Scientist: The surface this antibody Fv covers is a mostly helical face of acyl carrier protein from Pelodictyon phaeoclathratiforme, where acidic side chains surround a hydrophobic strip.

The target sequence is: MTAAEIKDKVYDIIVSKMGVNRDQIKMESKFSDDLGADSLDTVELIMELESEFGVQIPDEDAEKIGTVQQAIDYIVNKK

The starting design is: VH: EVTLKESGPALVKPTQTLTLTCTFSGFSLDSFRFGVGWIRQPPGKALEWLANIAGRDEKRYNPSLKNRLTISKDTSKNQVVLTMTNMDPVDTATYYCARAIAQRFDVWGQGTMVTVSS VL: DIQMTQSPSSLSASVGDRVTITCLASEDIYKRLAWYQQKPGKAPKLLIYAADNLESGVPSRFSGSGSGTDYTLTISSLQPEDFATYYCQQKWRDTFTFGGGTKVEIK

A model of the two together, with the target as the first chain:
């Protein structure tokens, strides 16, 4: 799976699970400050990333995923 | 299997403090992923959220009741405790605890009926 | 504080009917909406989360839709076991708020 394909799927997850328009999403977007996510939204996002990509994200790593770019980079590095 | 069970007094006098314990199994509050919430339901009426506690000790309270509520946990005993001060007959309800995951309550206890009466 | 207005408060329907229940939020809740089923004397059961995601083990005749402030639960072909009270619940920002409930009765 290419980095571009991972990016596309991550955007789809953000749209679906966080209720934002795809146009609002930028690589530098912060889930909390820019996309309106709280800690519970972050749990939903992490769980969906694990399910979609077949990875496990330990709590300590999940805490470091605060931007769209960081989520994509985490998945790319695990793949 | 995930289970939750409420325990506490069935009868409370007005002005007293209610203490309810939720004992759960099948998950841990050490993880950021899970929490426990308390929801009540007066007889014949709608559900009303009271409070949540998450694995990172993040606590949230219904703003209309926050001065009366305290939620705490003991992760070693798989218990969550809710206290509600200054009970009144209008607080008569079935009290549920439920596992919180993200923005929802996916597994509920059976509920415990609490009557507030002289 | 976000208010949830659920309608109708009750409805009568026959087995096989398509049933639609609506929840209106007082402001945008960005699809942070769940639906629960409750039968008399029982705890609520989660049906739908994040507006349109079916909980595991819930029959496919249940579906959720909506965005913004307007959300709908649909039962495509009502079954005898579906006569119950249904609640919506929002979670946006700091609070959980339930709707007033919709009682679905046999006609």
């Amino acid at each position: 799976m290419t980095a571009a394909e991972i990016k596309d799927k991550v955007y789809d997850i953000i749209v679906s699970k966080m209720g934002v328009n795809r146009d609002q999403i930028k690589m530098e977007s912060k889930f909390s400050d820019d996309l309106g996510a709280d800690s519970l939204d972050t749990v939903e996002l992490i769980m969906e990333l694990e399910s979609e990509f077949g990875v496990q994200i330990p709590d300590e790593d999940a805490e470091k995923i605060g931007t769209v770019q960081q989520a994509i980079d985490y998945i790319v590095n695990k793949k | 299997e995930v289970t939750l069970k409420e325990s506490g007094p069935a009868l409370v006098k007005p002005t007293q403090t209610l203490t309810l314990t939720c004992t759960f199994s099948g998950f841990s509050l050490d993880s950021f992923r899970f929490g426990v919430g308390w929801i009540r339901q007066p007889p014949g009426k709608a559900l009303e959220w009271l409070a949540n506690i998450a694995g990172r000790d993040e606590k949230r309270y219904n703003p209309s009741l926050k001065n009366r509520l305290t939620i705490s946990k003991d992760t070693s005993k798989n218990q969550v405790v809710l206290t509600m001060t200054n009970m009144d007959p209008v607080d008569t309800a079935t009290y549920y605890c439920a596992r919180a995951i993200a923005q929802r309550f996916d597994v509920w206890g059976q509920g415990t009926m609490v009557t507030v009466s002289s | 504080d976000i208010q949830m207005t659920q309608s109708p408060s009750s409805l009568s329907a026959s087995v096989g009917d398509r049933v639609t229940i609506t929840c209106l939020a007082s402001e945008d809740i960005y699809k942070r909406l769940a639906w629960y089923q409750q039968k008399p004397g029982k705890a609520p059961k989660l049906l739908i989360y994040a507006a349109d995601n079916l909980e595991s083990g819930v029959p496919s005749r249940f579906s959720g839709s909506g965005s913004g402030t307007d959300y709908t639960l649909t039962i495509s072909s009502l079954q005898p076991e579906d006569f119950a009270t249904y609640y919506c619940q929002q979670k946006w920002r700091d609070t959980f708020t339930f709707g007033g409930g919709t009682k679905v009765e046999i006609k």

How should I read the results?

Colleague: All structures and binding effects here are predictions from modelled interfaces, not measurements. H: and L: mark the binder's heavy and light chains, and target residues have no prefix. Numbering runs sequentially along each chain rather than following an antibody scheme.

Scientist: The first step combines H:F32Y and L:N53Q. H:F32 rests against V43, I46, D59 and A62, with a backbone hydrogen bond to D59, while L:N53 has no lasting contact. What happens?

Colleague: Predicted binding is essentially unchanged, so the start remains the running best. The tyrosine keeps most of the packing but loses I46 and the hydrogen bond. The glutamine grazes S16 and K17, and H:R60 gains a hydrogen bond to S39. These shifts may offset each other.

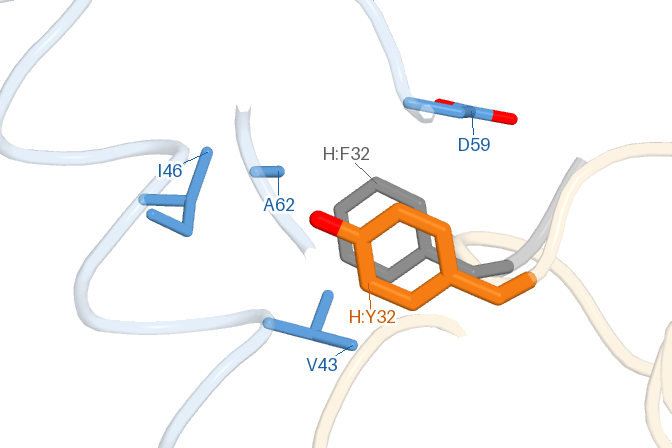
H:F32Y beside V43, I46, D59 and A62, with the old side chain gray, the new one orange and target residues blue. Only one of the repeated predictions is pictured each time, with dashes for its possible hydrogen bonds; the description keeps to bonds found in a majority of the models.

Scientist: What about H:A102G, which removes a methyl group lying against E44?

Colleague: That leaves predicted binding about level, and the alanine stays. Glycine only brushes L40, V43 and E44, while H:Q103 trades its L40 contacts for a backbone hydrogen bond to E44. The methyl appears dispensable.

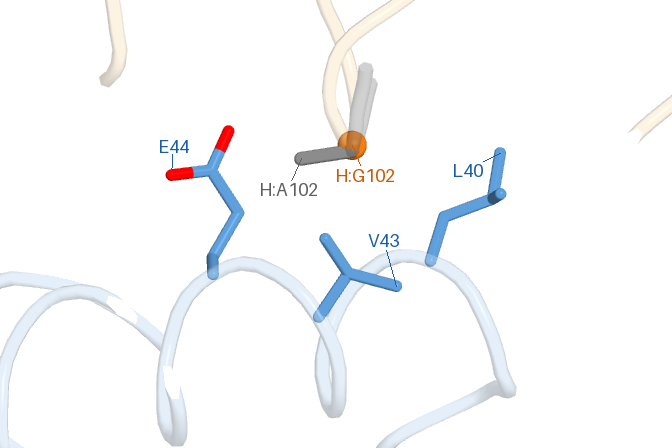
H:A102G with target residues L40, V43 and E44.

Scientist: Suppose H:A102G comes with H:I101D, replacing the isoleucine that sits against M47.

Colleague: The pair is computed to be strongly unfavorable and is dropped. No reliable bound arrangement emerges. Since the glycine alone is tolerated, the aspartate is the likely cause, exchanging hydrophobic contact for negative charge on an acidic face.

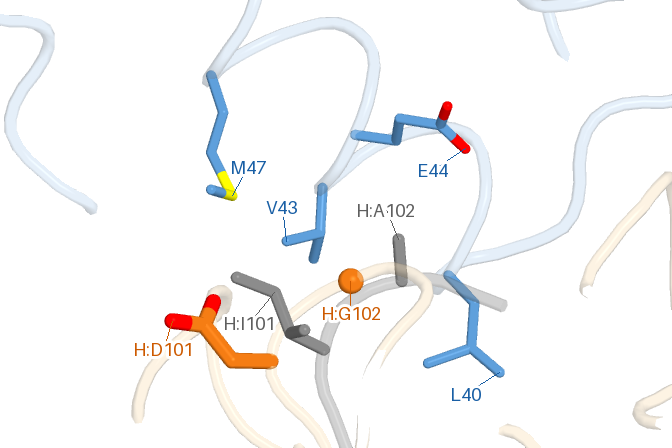
H:I101D and H:A102G near L40, V43, E44 and M47.

Scientist: Next come H:Q103E and L:D94S. The glutamine touches L40 and hydrogen-bonds to its backbone and to D41; the aspartate has no stable partner.

Colleague: Predicted binding is improved, and both mutations enter the running best. H:E103 gives up those contacts and sits near the like-charged E44, while L:S94 lightly touches D38. Removing an acid near D38 may help, but this step cannot separate the two mutations.

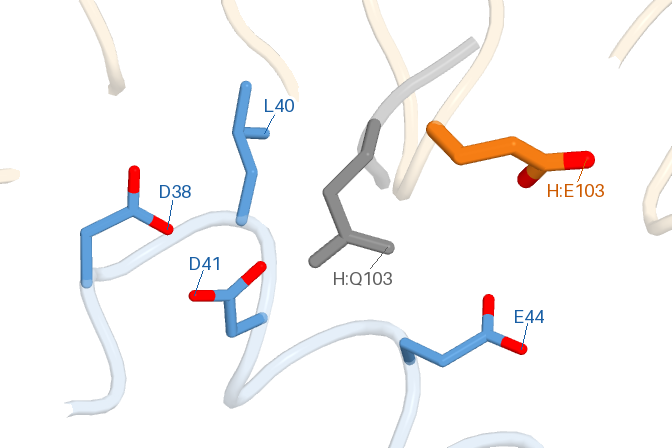
H:Q103E among target residues D38, L40, D41 and E44.

Scientist: H:E58 now lies against D38, despite their shared charge, and hydrogen-bonds to the side chain and backbone of S39. How does H:E58H fare?

Colleague: It is expected to be a much weaker binder, and the model cannot place it with confidence. Histidine probably cannot reproduce the carboxylate's hydrogen bonds to S39. The glutamate is kept.

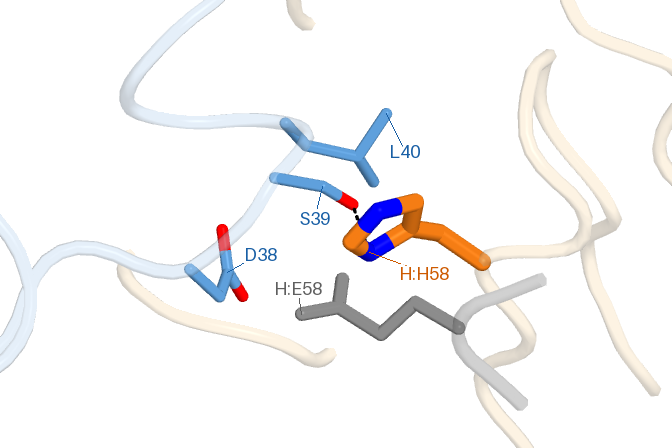
H:E58H beside target residues D38, S39 and L40.

Scientist: And H:E58K, putting a positive charge by D38 and S39?

Colleague: Predicted binding is sharply reduced, again without a dependable pose, so H:E58 stays. Lysine could attract D38, but its side chain cannot accept hydrogen bonds. Both replacements suggest that the fit to S39 matters more than the nearby repulsion.

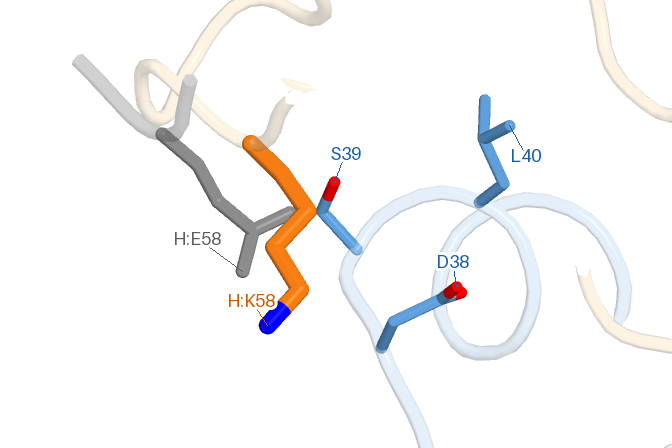
H:E58K beside target residues D38, S39 and L40.

Scientist: H:R33, in the first heavy-chain loop, forms salt bridges with E50 and D59 and hydrogen-bonds to the I57 backbone. What does H:R33G do?

Colleague: It is computed to be unfavorable and is not kept. Glycine makes only faint contact with L40 and V43, and H:S31 loses its hydrogen bond to D59. Apparently this position needs a side chain that reaches the target.

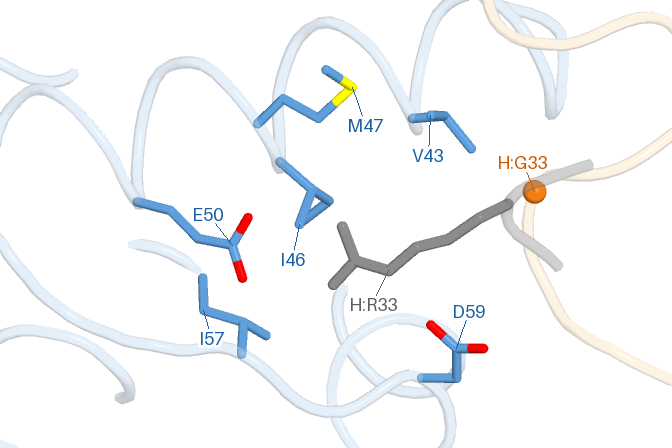
H:R33G with V43, I46, M47, E50, I57 and D59.

Scientist: In the third light-chain loop, L:W92 covers K17, M18 and G19. What follows from L:W92Y?

Colleague: A weaker binder is expected, so tryptophan remains. Tyrosine holds only G19, and neighboring L:R93 loses its hydrogen bonds to the L35 and G36 backbones. The smaller, more polar ring may suit M18 less well.

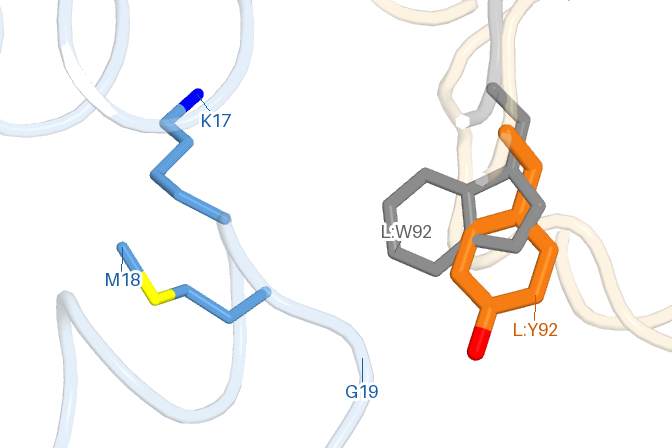
L:W92Y against target residues K17, M18 and G19.

Scientist: L:R93 itself rests on G36 and hydrogen-bonds to the backbones of M18, L35 and G36. What about L:R93G?

Colleague: Predicted binding is greatly reduced, with no trustworthy pose, and the arginine stays. Glycine removes the side chain's hydrogen-bond donors and may also loosen the loop.

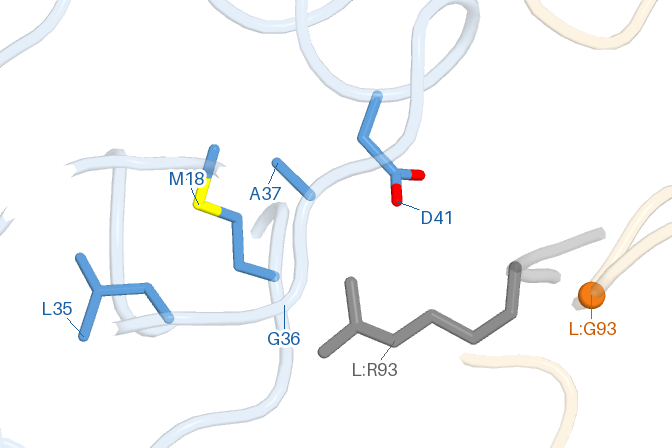
L:R93G near M18, L35, G36, A37 and D41.

Scientist: L:S94D restores the starting aspartate where serine just reaches D38. Does it matter?

Colleague: The reversal is computed to be unfavorable, so serine is retained. Aspartate finds no steady contact, and H:E58 loses its packing against D38 and its bond to the S39 backbone, although H:R104 gains a salt bridge with E44. Repulsion from D38 is a plausible cause, and the result supports a role for serine in the earlier paired gain.

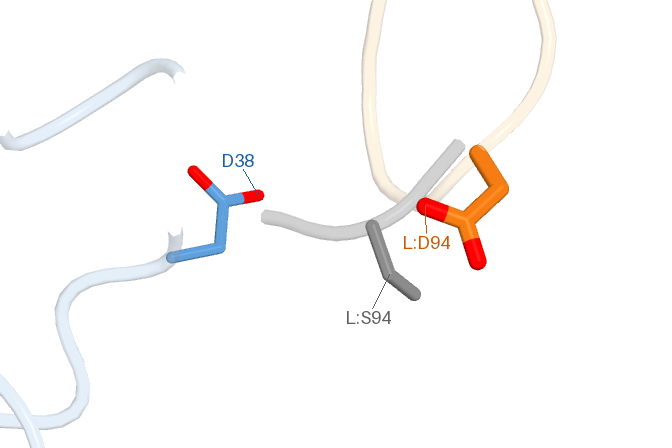
L:S94D next to target residue D38.

Scientist: What if L:R93W puts a large ring in place of the arginine bonded to those three backbones?

Colleague: That variant is expected to be a weaker binder and is set aside. Tryptophan still lies on G36 but makes none of the hydrogen bonds. Some contacts form elsewhere, while packing against I46, M47 and L40 is lost. Bulk seems to replace only part of what arginine supplies.

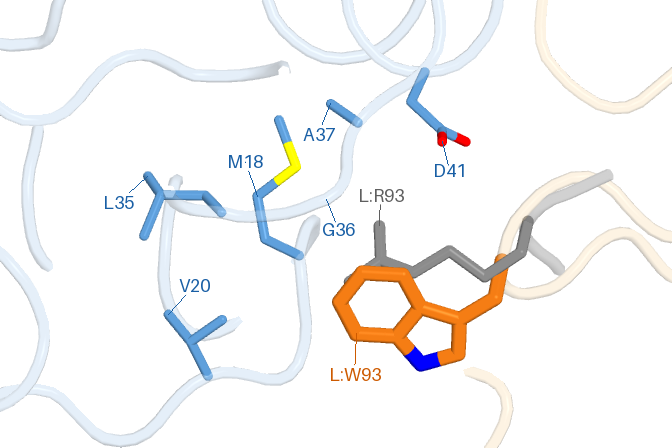
L:R93W with M18, V20, L35, G36, A37 and D41.

Scientist: H:R33Y replaces the arginine that pairs with E50 and D59 and bonds to the I57 backbone. What is the result?

Colleague: Predicted binding is improved, making this the running best. Tyrosine keeps the I57 hydrogen bond and settles against V43, I46, D59 and A62. Covering this largely hydrophobic patch is probably worth more than salt bridges that compete with water.

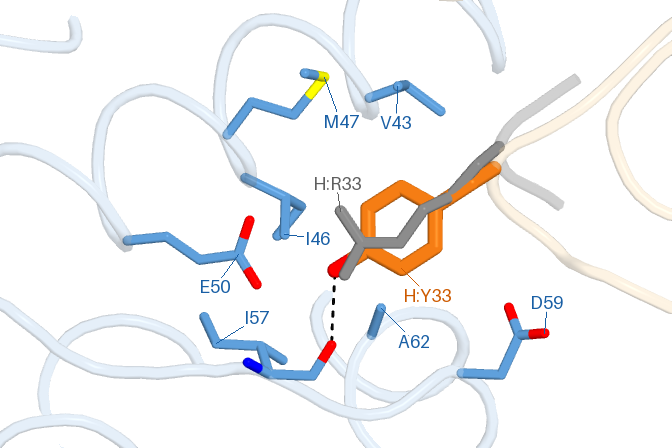
H:R33Y among V43, I46, M47, E50, I57, D59 and A62.

Scientist: H:E103 still sits close to the negative charge of E44. How does H:E103S compare?

Colleague: Predicted binding is about the same, and the glutamate carries forward. Serine hydrogen-bonds to E44 through both backbone and side chain, while L:R93 loses its bond to L35. The contacts don't clearly explain why relieving the repulsion brings no gain.

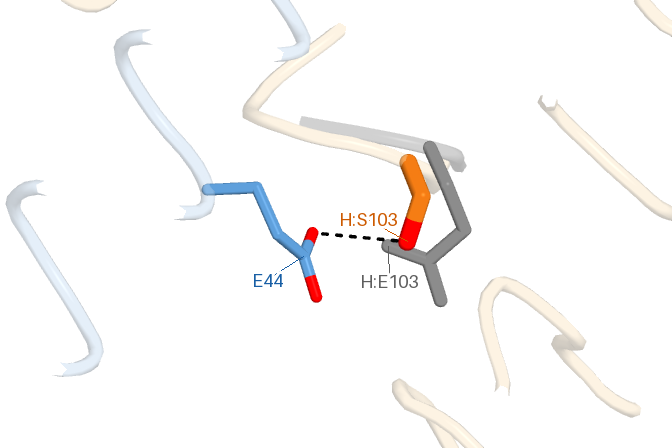
H:E103S next to target residue E44.

Scientist: Now take H:D30S with H:Y33R. The aspartate has no consistent contact, and the tyrosine covers the patch around V43 and I46.

Colleague: Together they are computed to be unfavorable, and neither is kept. Arginine recovers its salt bridges and serine skims E63, but the H:F32 backbone bond to D59 and the H:R56 salt bridge with E63 disappear. Given the earlier single swap, losing tyrosine is the likelier cause.

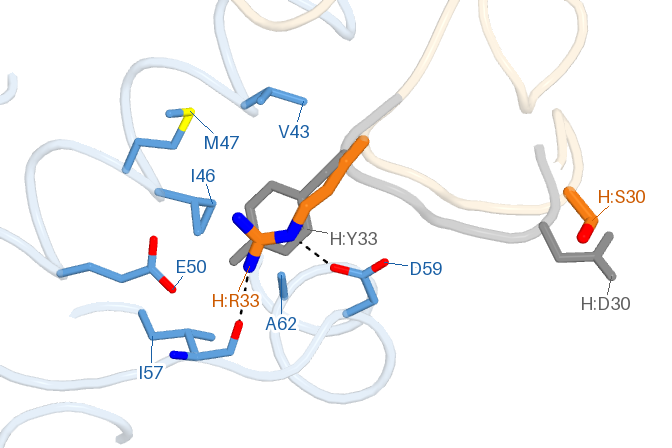
H:Y33R and H:D30S, with V43, I46, E50, I57 and D59.

Scientist: Another step pairs H:A54V with L:W92D. In the running best, the alanine touches L40 and the tryptophan touches M18.

Colleague: Predicted binding is reduced, so the running best stands. Valine still meets L40, but aspartate leaves M18 and scarcely reaches D41, and H:Y33 loses V43 and A62. Uncovering M18 would fit the L:W92Y result, though the valine's share is unknown.

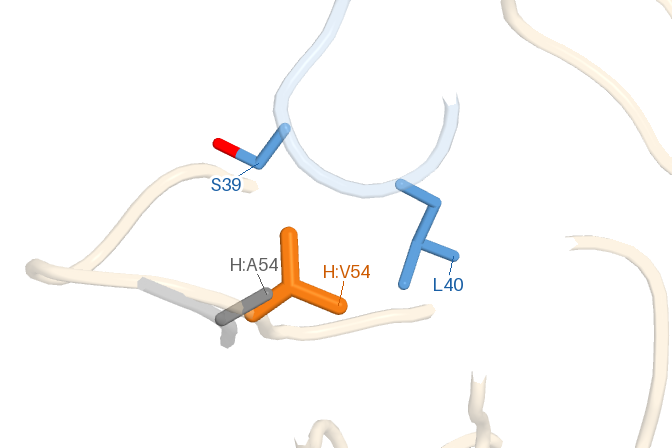
H:A54V beside target residues S39 and L40.

Scientist: H:G55, in the second heavy-chain loop, has only a glancing contact with S39. What does H:G55F bring?

Colleague: It is expected to be a stronger binder and becomes the running best. The ring lies against E63, which loses its salt bridge with H:R56. Added surface contact where glycine offers almost none probably outweighs that loss.

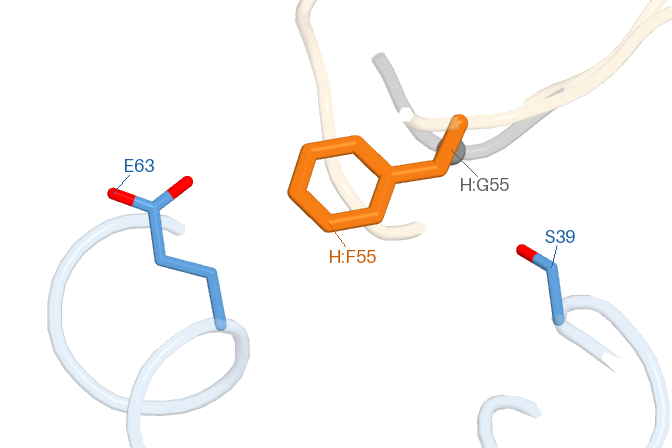
H:G55F with target residues S39 and E63.

Scientist: How about L:W92F with L:F96I? Here the tryptophan covers M18 and G19, and the phenylalanine meets L40.

Colleague: Predicted binding is roughly unchanged, and neither mutation is adopted. L:F92 keeps M18, while L:I96 has no persistent contact. A nonpolar ring on M18 may be enough, and the L:F96 contact looks less important, although the two effects could mask each other.

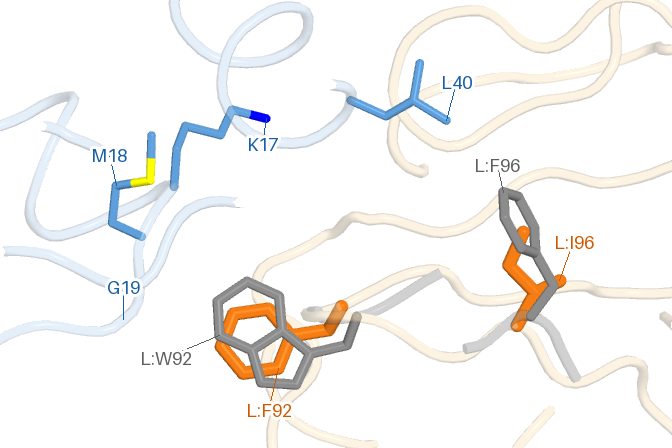
L:W92F and L:F96I near K17, M18, G19 and L40.

Scientist: L:K91 forms salt bridges with D38 and D41 and leans on L40. What happens with L:K91A?

Colleague: The mutation is computed to be highly unfavorable, and lysine stays. Alanine hardly reaches L40, H:A54 loses that residue, and H:F32 loses its backbone bond to D59. A positive charge between the two aspartates probably helps seat both chains.

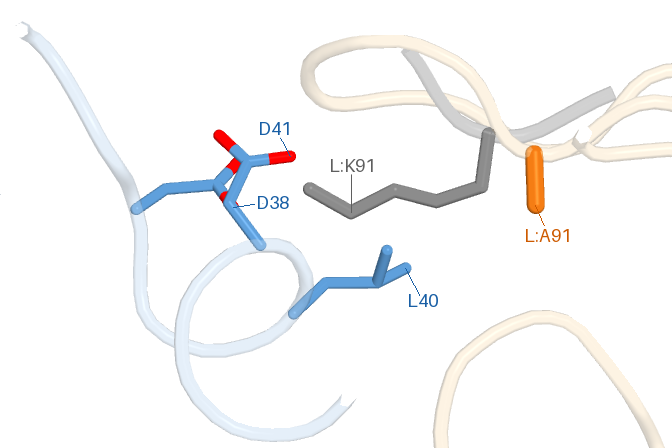
L:K91A among target residues D38, L40 and D41.

Scientist: Which design comes out best overall?

Colleague: The one carrying H:R33Y, H:G55F, H:Q103E and L:D94S. It is expected to be a much stronger binder than the start, and its interface is modelled with confidence.

Its sequence is: VH: EVTLKESGPALVKPTQTLTLTCTFSGFSLDSFYFGVGWIRQPPGKALEWLANIAFRDEKRYNPSLKNRLTISKDTSKNQVVLTMTNMDPVDTATYYCARAIAERFDVWGQGTMVTVSS VL: DIQMTQSPSSLSASVGDRVTITCLASEDIYKRLAWYQQKPGKAPKLLIYAADNLESGVPSRFSGSGSGTDYTLTISSLQPEDFATYYCQQKWRSTFTFGGGTKVEIK

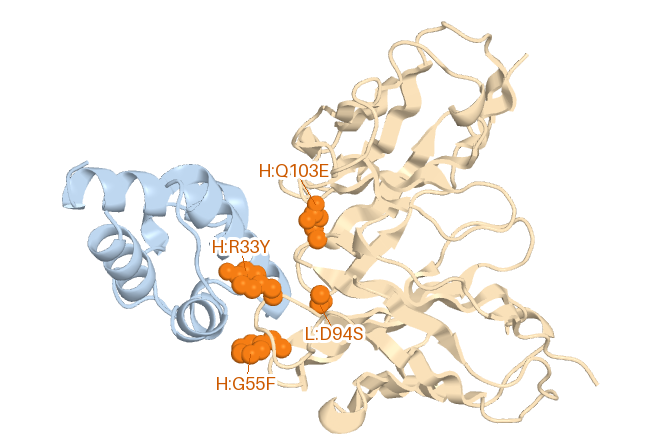
The whole final complex, with the target pale blue, the binder pale orange and side chains that differ from the start as orange spheres.

Scientist: So what does this target want from a binder?

Colleague: The predictions favor aromatic and aliphatic side chains over the hydrophobic strip: H:F32 and H:Y33 across V43, I46 and A62, with the tyrosine also bonding to the I57 backbone, and H:I101 on M47. At the edges, they favor a ring at H:55 against E63 and a largely nonpolar aromatic at L:92 over M18.

They also favor precisely placed polar groups: L:K91 between D38 and D41, L:R93 bonding to the backbones of M18, L35 and G36, and H:E58 at S39. Serine does better than aspartate at L:94, while H:102 and H:103 tolerate the small replacements tried.

The changes to avoid, by these predictions, are stripping those polar anchors, emptying H:33 and, probably, putting acids on the methionines. Charge alone is a poor guide: although the target is acidic, tyrosine outperforms arginine at H:33, and glutamate far outperforms lysine at H:58.